# Designing a nanobody against a DUF6455 domain-containing protein

The target was a DUF6455 domain-containing protein, or possibly one domain of it: MMQTLGDMREHFLRVVKMSGACGVNLSAALDEGQIDAPEYADMVTRCRGCAQVGKCDKLLATRPVLPEAPAYCENRDEFAQLRDVQAV

The starting nanobody, numbered sequentially along its chain, was: QVQLQESGGGLEQAGDSLRLSCAASGLTFSLISLGWFRQAPGKEREFVAYIRKYGGTTYYTNSVKGRFTISRDNAKNTVYLQMNSLKPEDTAVYYCARAISEKYVDEEEKYNYWGQGTQVTVSS

The two are predicted to dock like this:
């Protein structure tokens, strides 16, 4: 039977770790109105649908800083936009 | 990185309509929130309208509410400002800008990329 979505807590942590590795502060993004709570929830939901959890976990275990999210990351564009907003 | 190009400005008579366009490039367009500002000669640049990223809620300054409509076409990477019932006080250079916050969107400092501007002139 195909799993529809991965564990919510695990993927929440992956979103936080990947965003941080990409230079994005999600807590600041919420506080400063760069995203809202539904948009944040959508990021977690996209991550829960990821088929590349093993690659993501290995990458984050070995590379705490990345120039950009990997191509397989469902939130890659969102992280790039937030990084651009926060770099100013 | 993000580039914004306004177009559609011109000379109109009071009561006429005009549509401005803002073409955006450099990032995923559906993730970009945009605003229109205008600056009349000798005045500070003022907020006109804003459209949020994705499916875009909108916000307008009071003086244009009911006359101006901001919209977006994500397939064309373009935001529009439809200006109806133009008045001489609408005369200004109109600027498109990318919002860096979805709060206080009527504040100029909440925007970081600005277009070159397009002149709108309304004669009586």
């Amino acid at each position: 039977m195909m799993q529809t979505l991965g564990d919510m807590r695990e993927h929440f942590l992956r979103v936080v770790k990947m965003s941080g590795a990409c230079g994005v502060n999600l807590s600041a993004a919420l506080d400063e109105g760069q995203i809202d709570a539904p948009e944040y929830a959508d990021m977690v939901t996209r991550c829960r649908g990821c088929a590349q959890v093993g690659k993501c976990d290995k990458l984050l275990a070995t590379r705490p800083v990345l120039p950009e999210a990997p191509a397989y990351c469902e939130n890659r564009d969102e992280f790039a936009q937030l990084r651009d907003v926060q770099a100013v | 990185q993000v580039q914004l190009q306004e177009s559609g400005g011109g000379l109109e008579q009071a009561g006429d309509s005009l549509r401005l366009s803002c073409a955006a490039s450099g990032l995923t367009f559906s993730l970009i929130s945009l605003g229109w500002f205008r600056q009349a000669p000798g005045k500070e640049r003022e907020f006109v309208a804003y459209i949020r990223k994705y499916g875009g809620t909108t916000y307008y300054t009071n003086s244009v509410k009911g006359r101006f409509t901001i919209s977006r076409d994500n397939a064309k990477n373009t935001v529009y400002l439809q200006m109806n019932s133009l008045k001489p006080e609408d005369t200004a250079v109109y600027y498109c800008a990318r919002a860096i916050s979805e709060k206080y969107v009527d504040e100029e400092e909440k925007y970081n990329y600005w277009g070159q501007g397009t002149q709108v002139t309304v004669s009586s």

All structures and effects described here came from computation, and none was measured in an experiment.

1. The first candidate made the swap R98I in the nanobody's CDR3 loop, where Arg98 formed a salt bridge with the target's Asp84. It was predicted to impair binding severely. The model could no longer place the nanobody with confidence. Isoleucine is short and uncharged, so the likely cause was losing the positive partner for Asp84.

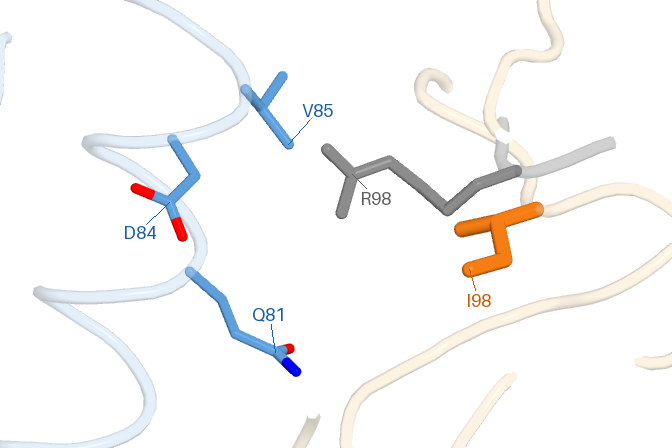
R98I near the target's Gln81, Asp84 and Val85, with the old side chain gray, the new one orange and target residues blue. Dashes in these pictures mark polar contacts in a single prediction; the description keeps to bonds found in a majority of the models.

2. L31T in CDR1 was paired with R52Y in CDR2. Leu31 lay against the target's Asp77, Glu78 and Gln81, hydrogen bonding to the last through its backbone, while Arg52 formed salt bridges with the target's Asp36 and Glu39. The pair was computed to be highly unfavorable. No reliable pose emerged, and the blame could not be divided between the smaller side chain and the lost charge.

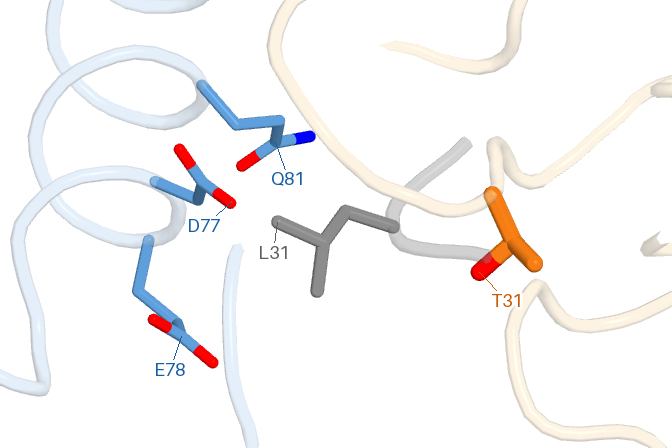
L31T laid onto the earlier design's pose, with the target's Asp77, Glu78 and Gln81.

3. S101Q changed a CDR3 serine that hydrogen bonded to the backbone of the target's Glu32. This swap was predicted to impair binding. Gln101 rested on the target's Gly33 without that bond, perhaps because it was too long for a spot so close to the main chain.

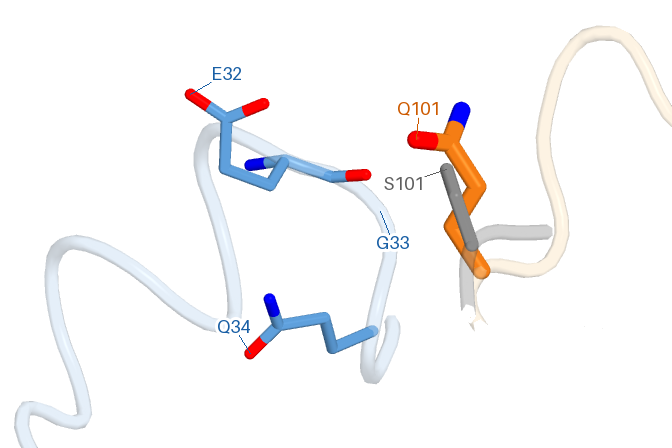
S101Q beside the target's Glu32, Gly33 and Gln34.

4. In CDR1, L27F replaced a leucine that packed against the target's Asp84. The computed effect was unfavorable. Phe27 found no lasting contact, and its neighbor Thr28 lost a hydrogen bond to the target's Asp77. The rigid ring probably fitted less well than leucine.

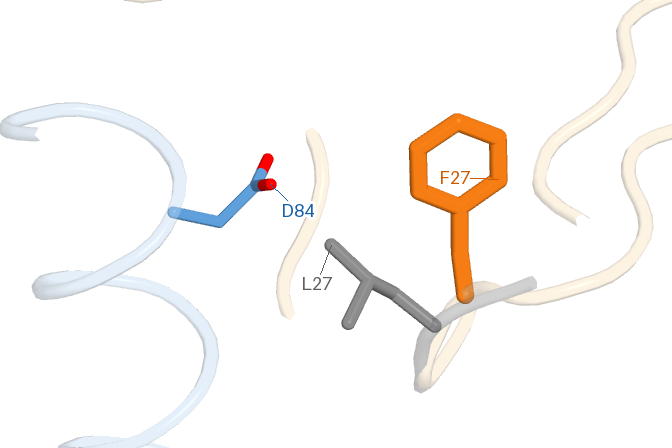
L27F with the target's Asp84.

5. Next came K53R in CDR2 and E102N in CDR3. Lys53 had a salt bridge to the target's Glu39 and a hydrogen bond to the backbone of its Gln34, while Glu102 sat on the target's Gly33, bonded backbone to backbone. Together the swaps were predicted to improve binding, and both entered the working design. Arg53 gave up Gln34 but bridged the target's Glu39 and Glu78, and Asn102 added a hydrogen bond to the Gly33 backbone. Elsewhere, the nanobody's Arg98 gained a hydrogen bond to Gln81 as Leu31 lost hold of it. Arginine's reach and the removal of a negative charge could each have suited this acidic surface, but neither was tested alone.

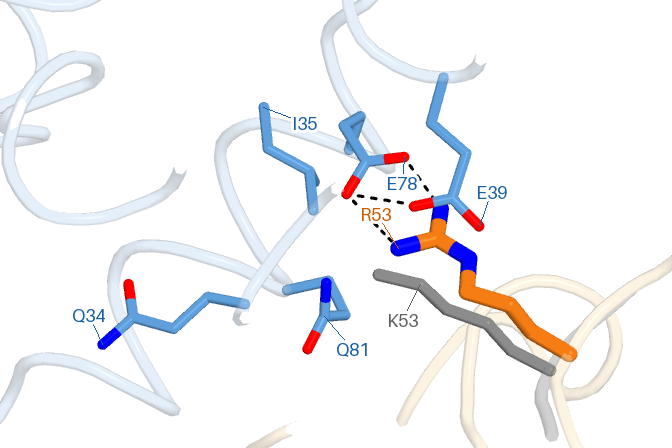
K53R among the target's Gln34, Ile35, Glu39, Glu78 and Gln81.

6. This candidate combined I32F in CDR1 with R98M. Ile32 only grazed the target's Gln81, whereas Arg98 held both Gln81 and Asp84. A large impairment of binding was predicted. The complex had no dependable pose. Losing Arg98's charge again was a plausible cause, though the bulkier Phe32 may have contributed.

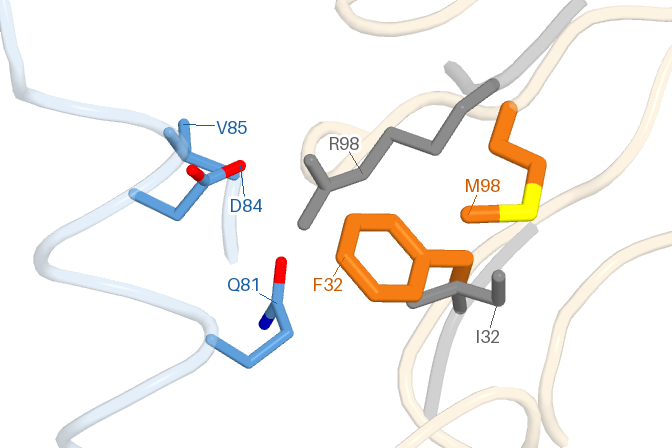
R98M and I32F laid onto the earlier design's pose, near the target's Gln81, Asp84 and Val85.

7. R52E came with Y113W in CDR3. Arg52 paired with the target's Asp36 and Glu39, and Tyr113 both packed on and hydrogen bonded to its Asp84. The combination was computed to be very unfavorable. Glu52 put negative charge beside those acidic partners, and Trp113 kept only the packing. The nanobody's Arg98 and Asn102 also lost hydrogen bonds. Repulsion probably mattered, although its share was not isolated.

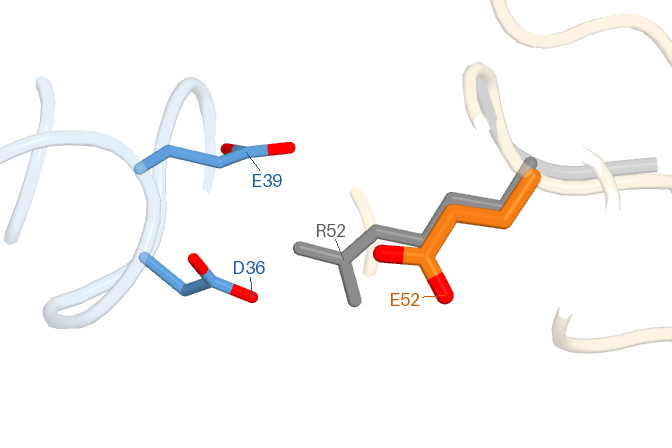
R52E facing the target's Asp36 and Glu39.

8. S101N returned to the serine bonded to the backbone of the target's Glu32. It was predicted to impair binding greatly. Asn101 kept that bond and packed on the target's Gly33 and Gln34, but neighboring Asn102 lost the hydrogen bond it had gained to Gly33. Keeping the Glu32 bond was evidently not enough, and the extra bulk may have crowded the loop.

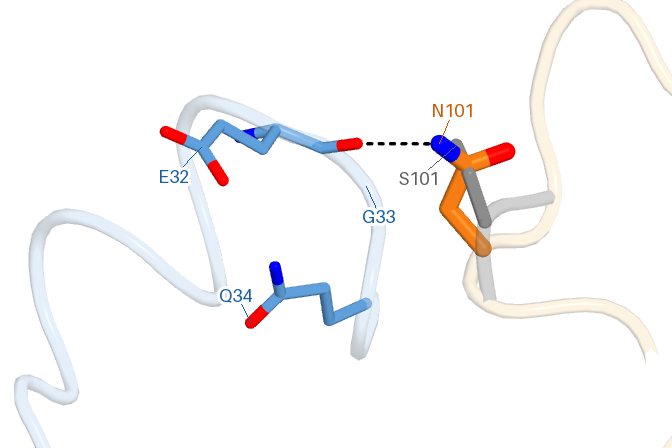
S101N alongside the target's Glu32, Gly33 and Gln34.

9. With L27N, a polar side chain replaced the leucine resting on the target's Asp84. The swap was computed to be unfavorable. Asn27 merely brushed the target's Ala80, Gln81 and Asp84, and the nanobody's Arg98 lost its bond to Gln81. Taken with the phenylalanine result, this suggested that both leucine's shape and its nonpolar surface were useful.

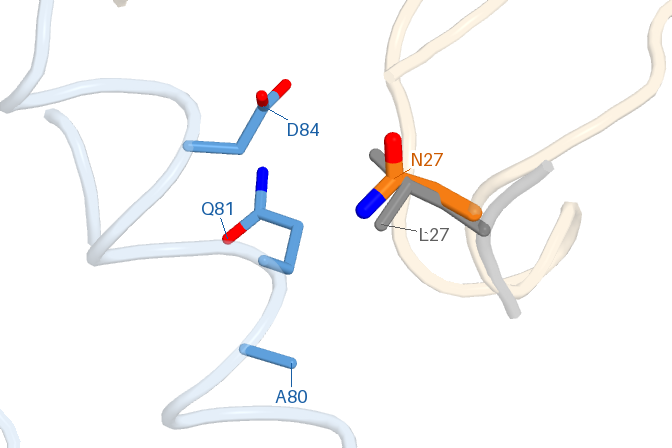
L27N near the target's Ala80, Gln81 and Asp84.

10. R52F put an aromatic ring in place of the arginine that paired with the target's Asp36 and Glu39. Binding was predicted to be impaired. Phe52 hardly reached either acid. The nanobody's Leu31, Arg53 and Tyr54 picked up hydrogen bonds, but Arg53 lost its salt bridge to Glu78 and Arg98 its bond to Gln81. A nonpolar ring was probably a poor neighbor for carboxylates.

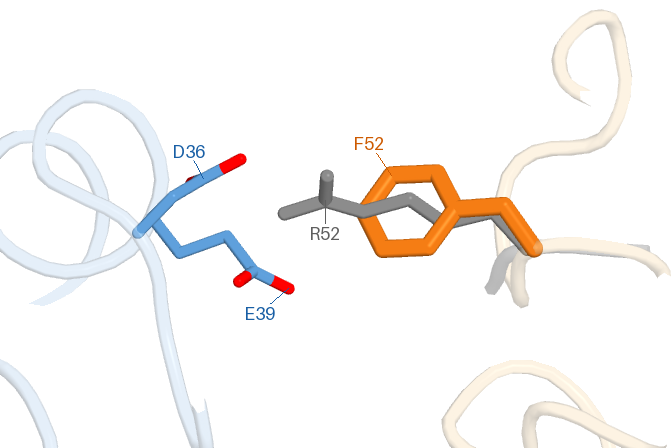
R52F with the target's Asp36 and Glu39.

11. R52L exchanged the same salt-bridging arginine for leucine. This was computed to be strongly unfavorable. Leu52 made no persistent contact, and the nanobody's Asn102 lost a hydrogen bond to the target's Gly33. Again a greasy side chain seemed ill suited to the acidic patch, though the contacts did not clearly explain why it fared worse than phenylalanine.

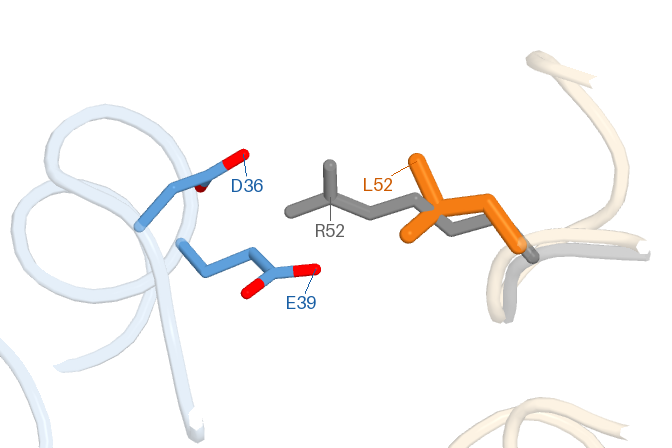
R52L opposite the target's Asp36 and Glu39.

12. N102S and N112K both fell in CDR3. Asn102 packed on and hydrogen bonded to the target's Gly33, while Asn112 made only glancing contact with its Asp84. The pair was predicted to impair binding. Ser102 kept the hydrogen bonds but not the packing, and Lys112 and Arg98 bonded to the target's backbone at Val85 and Gln81, respectively. Lost packing may have outweighed these gains, but either swap could have been responsible.

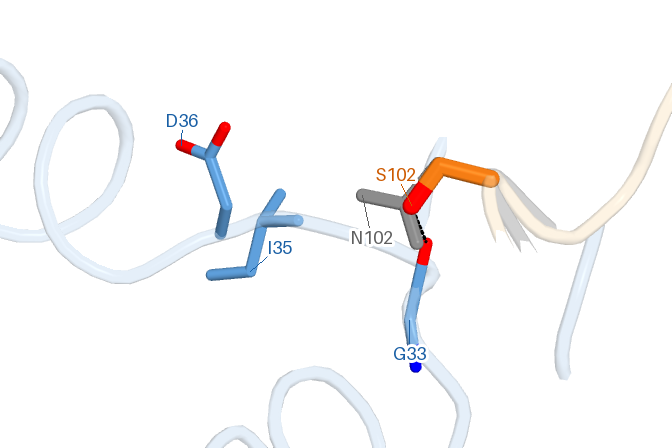
N102S near the target's Gly33, Ile35 and Asp36.

13. I100L shifted the branch point of a CDR3 side chain that packed on the target's Val85. The swap was computed to be favorable and joined the working design. Leu100 kept Val85 and also reached Val88 at the end of the target chain. Branching farther from the backbone probably let it cover more of this small hydrophobic patch.

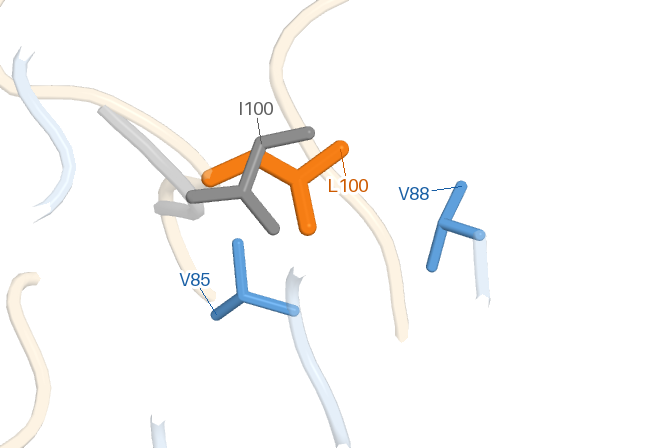
I100L with the target's Val85 and Val88.

14. K103H and Y113H brought histidines into CDR3. Lys103 hydrogen bonded to the backbone of the target's Asp31 and lay on its Gly33, while Tyr113 engaged its Asp84. The prediction was impaired binding. His113 preserved tyrosine's contacts, but His103 lost the Asp31 bond and the nanobody's Leu100 slipped off Val88. That hinted at a need for lysine's reach or charge, without clearing Y113H.

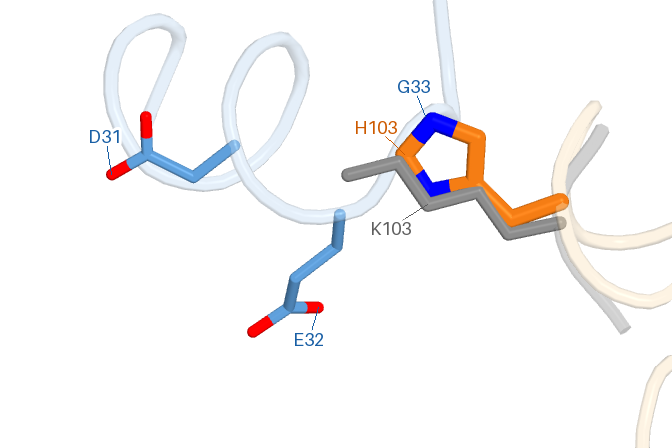
K103H beside the target's Asp31, Glu32 and Gly33.

15. R52N offered a small, neutral amide in place of the arginine bridging the target's Asp36 and Glu39. Predicted binding was essentially unchanged, and the working design kept arginine. Asn52 had no stable contact, but the nanobody's Tyr54 now packed on Glu39 and hydrogen bonded to the target's Asp42, possibly making up the difference. The salt bridges thus appeared dispensable with a polar replacement, where nonpolar ones had been costly.

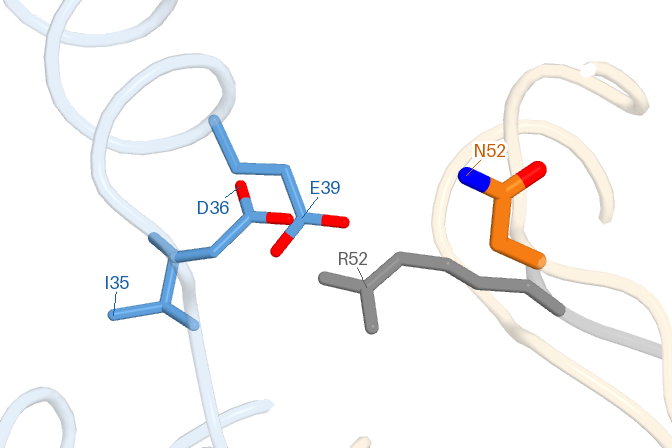
R52N near the target's Ile35, Asp36 and Glu39.

16. S101L tried a hydrophobic residue at the serine bonded to the backbone of the target's Glu32. It was computed to be unfavorable. Leu101 packed on the target's Gly33 and Gln34 without that bond, and the nanobody's Lys103 lost its contacts with Asp31 and Gly33. Every larger residue tried here had cost the loop a hydrogen bond, suggesting a tight space.

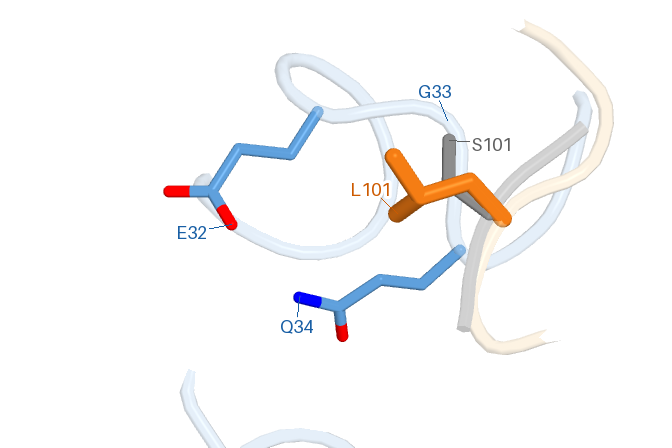
S101L against the target's Glu32, Gly33 and Gln34.

17. R52S and R98K replaced the arginine paired with the target's Asp36 and Glu39 and the one paired with its Asp84. Together they were predicted to impair binding sharply. Ser52 made no regular contact, Lys98 only skimmed Gln81 and Val85, and the nanobody's Leu100 lost Val88. Tyr54 gained the same contacts as with R52N, which made R98K the likelier, though unproven, culprit. Charge alone may not have matched arginine's length and geometry.

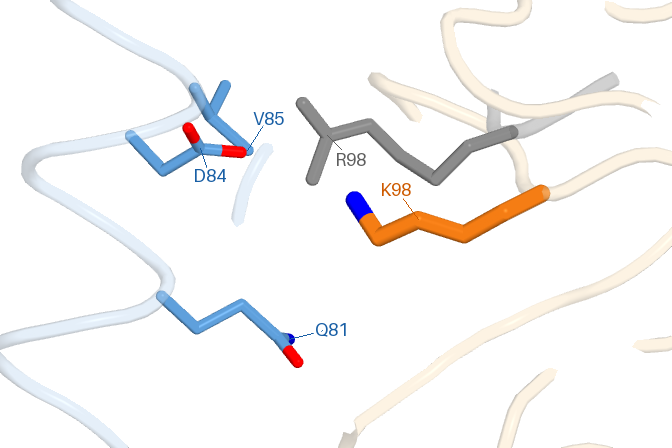
R98K near the target's Gln81, Asp84 and Val85.

18. N102Y enlarged the asparagine that sat on the target's Gly33 and hydrogen bonded to its backbone. The swap was predicted to improve binding and was carried into the working design. Tyr102 gave up the side-chain bond but kept the backbone pairing, and its packing extended to the target's Ile35 and Asp36. The nanobody's Ser101 gained a bond to Gly33, and Tyr54 bonded to Glu78 and took over from Arg53 in packing on Glu39. The broad ring probably covered more of the target's loop.

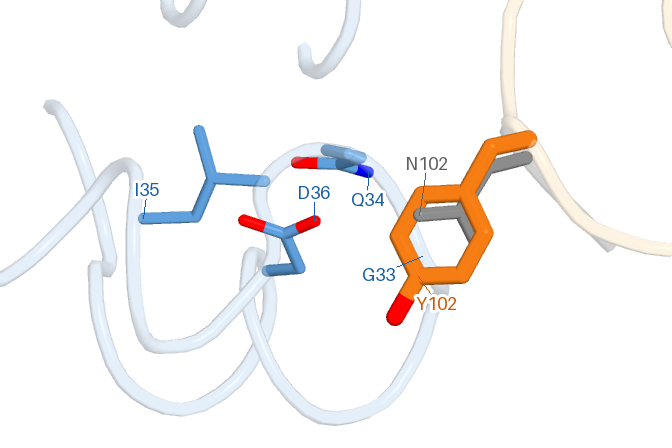
N102Y along the target's Gly33, Gln34, Ile35 and Asp36.

19. In CDR2, Y54N replaced the tyrosine that packed on the target's Glu39 and hydrogen bonded to its Glu78. The computed effect was about neutral, so the working design kept tyrosine. Asn54 had no consistent contact, but neighboring Arg53 resumed packing on Glu39, perhaps offsetting the loss.

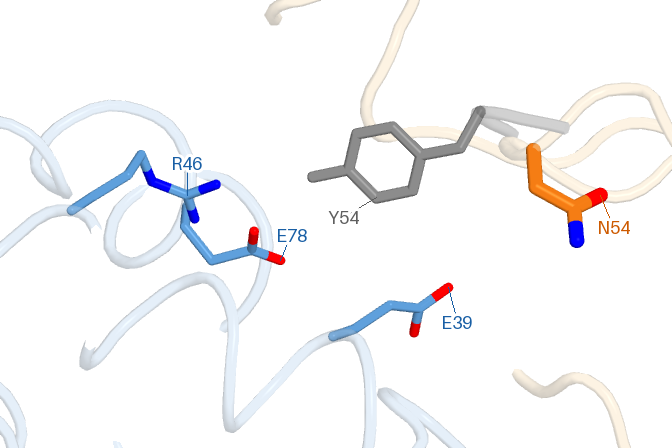
Y54N near the target's Glu39, Arg46 and Glu78.

The best design was candidate 18, which differed from the start by K53R, I100L and E102Y. It had a confidently modelled interface and was predicted to bind far better than the starting nanobody.

Its sequence was: QVQLQESGGGLEQAGDSLRLSCAASGLTFSLISLGWFRQAPGKEREFVAYIRRYGGTTYYTNSVKGRFTISRDNAKNTVYLQMNSLKPEDTAVYYCARALSYKYVDEEEKYNYWGQGTQVTVSS

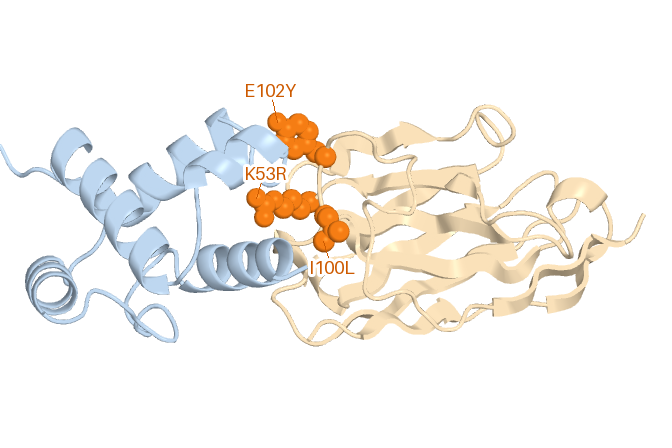
The whole final complex, with the target pale blue, the nanobody pale orange and the side chains that differ from the start as orange spheres.

Against this acidic target, the predictions favored arginine at nanobody position 98 to meet Asp84, and every candidate that replaced it fared far worse. Arginines at 52 and 53 served the target's Asp36, Glu39 and Glu78, although position 52 also tolerated asparagine. Along the target's Asp31 to Asp36 stretch, the nanobody did best with a small serine at 101, tyrosine at 102 and lysine at 103, combining bonds to the backbone with broad packing.

Leucine was favored at nanobody position 100, over the target's Val85 and Val88, and at 27, beside its Gln81 and Asp84. The nanobody's Thr28 and Leu31 held Asp77 and its Tyr113 held Asp84, though none was tested alone, while Tyr54 appeared replaceable. The predictions argued against enlarging Ser101, putting phenylalanine or asparagine at 27, giving up Arg98, and placing a hydrophobic or, probably, acidic side chain at 52.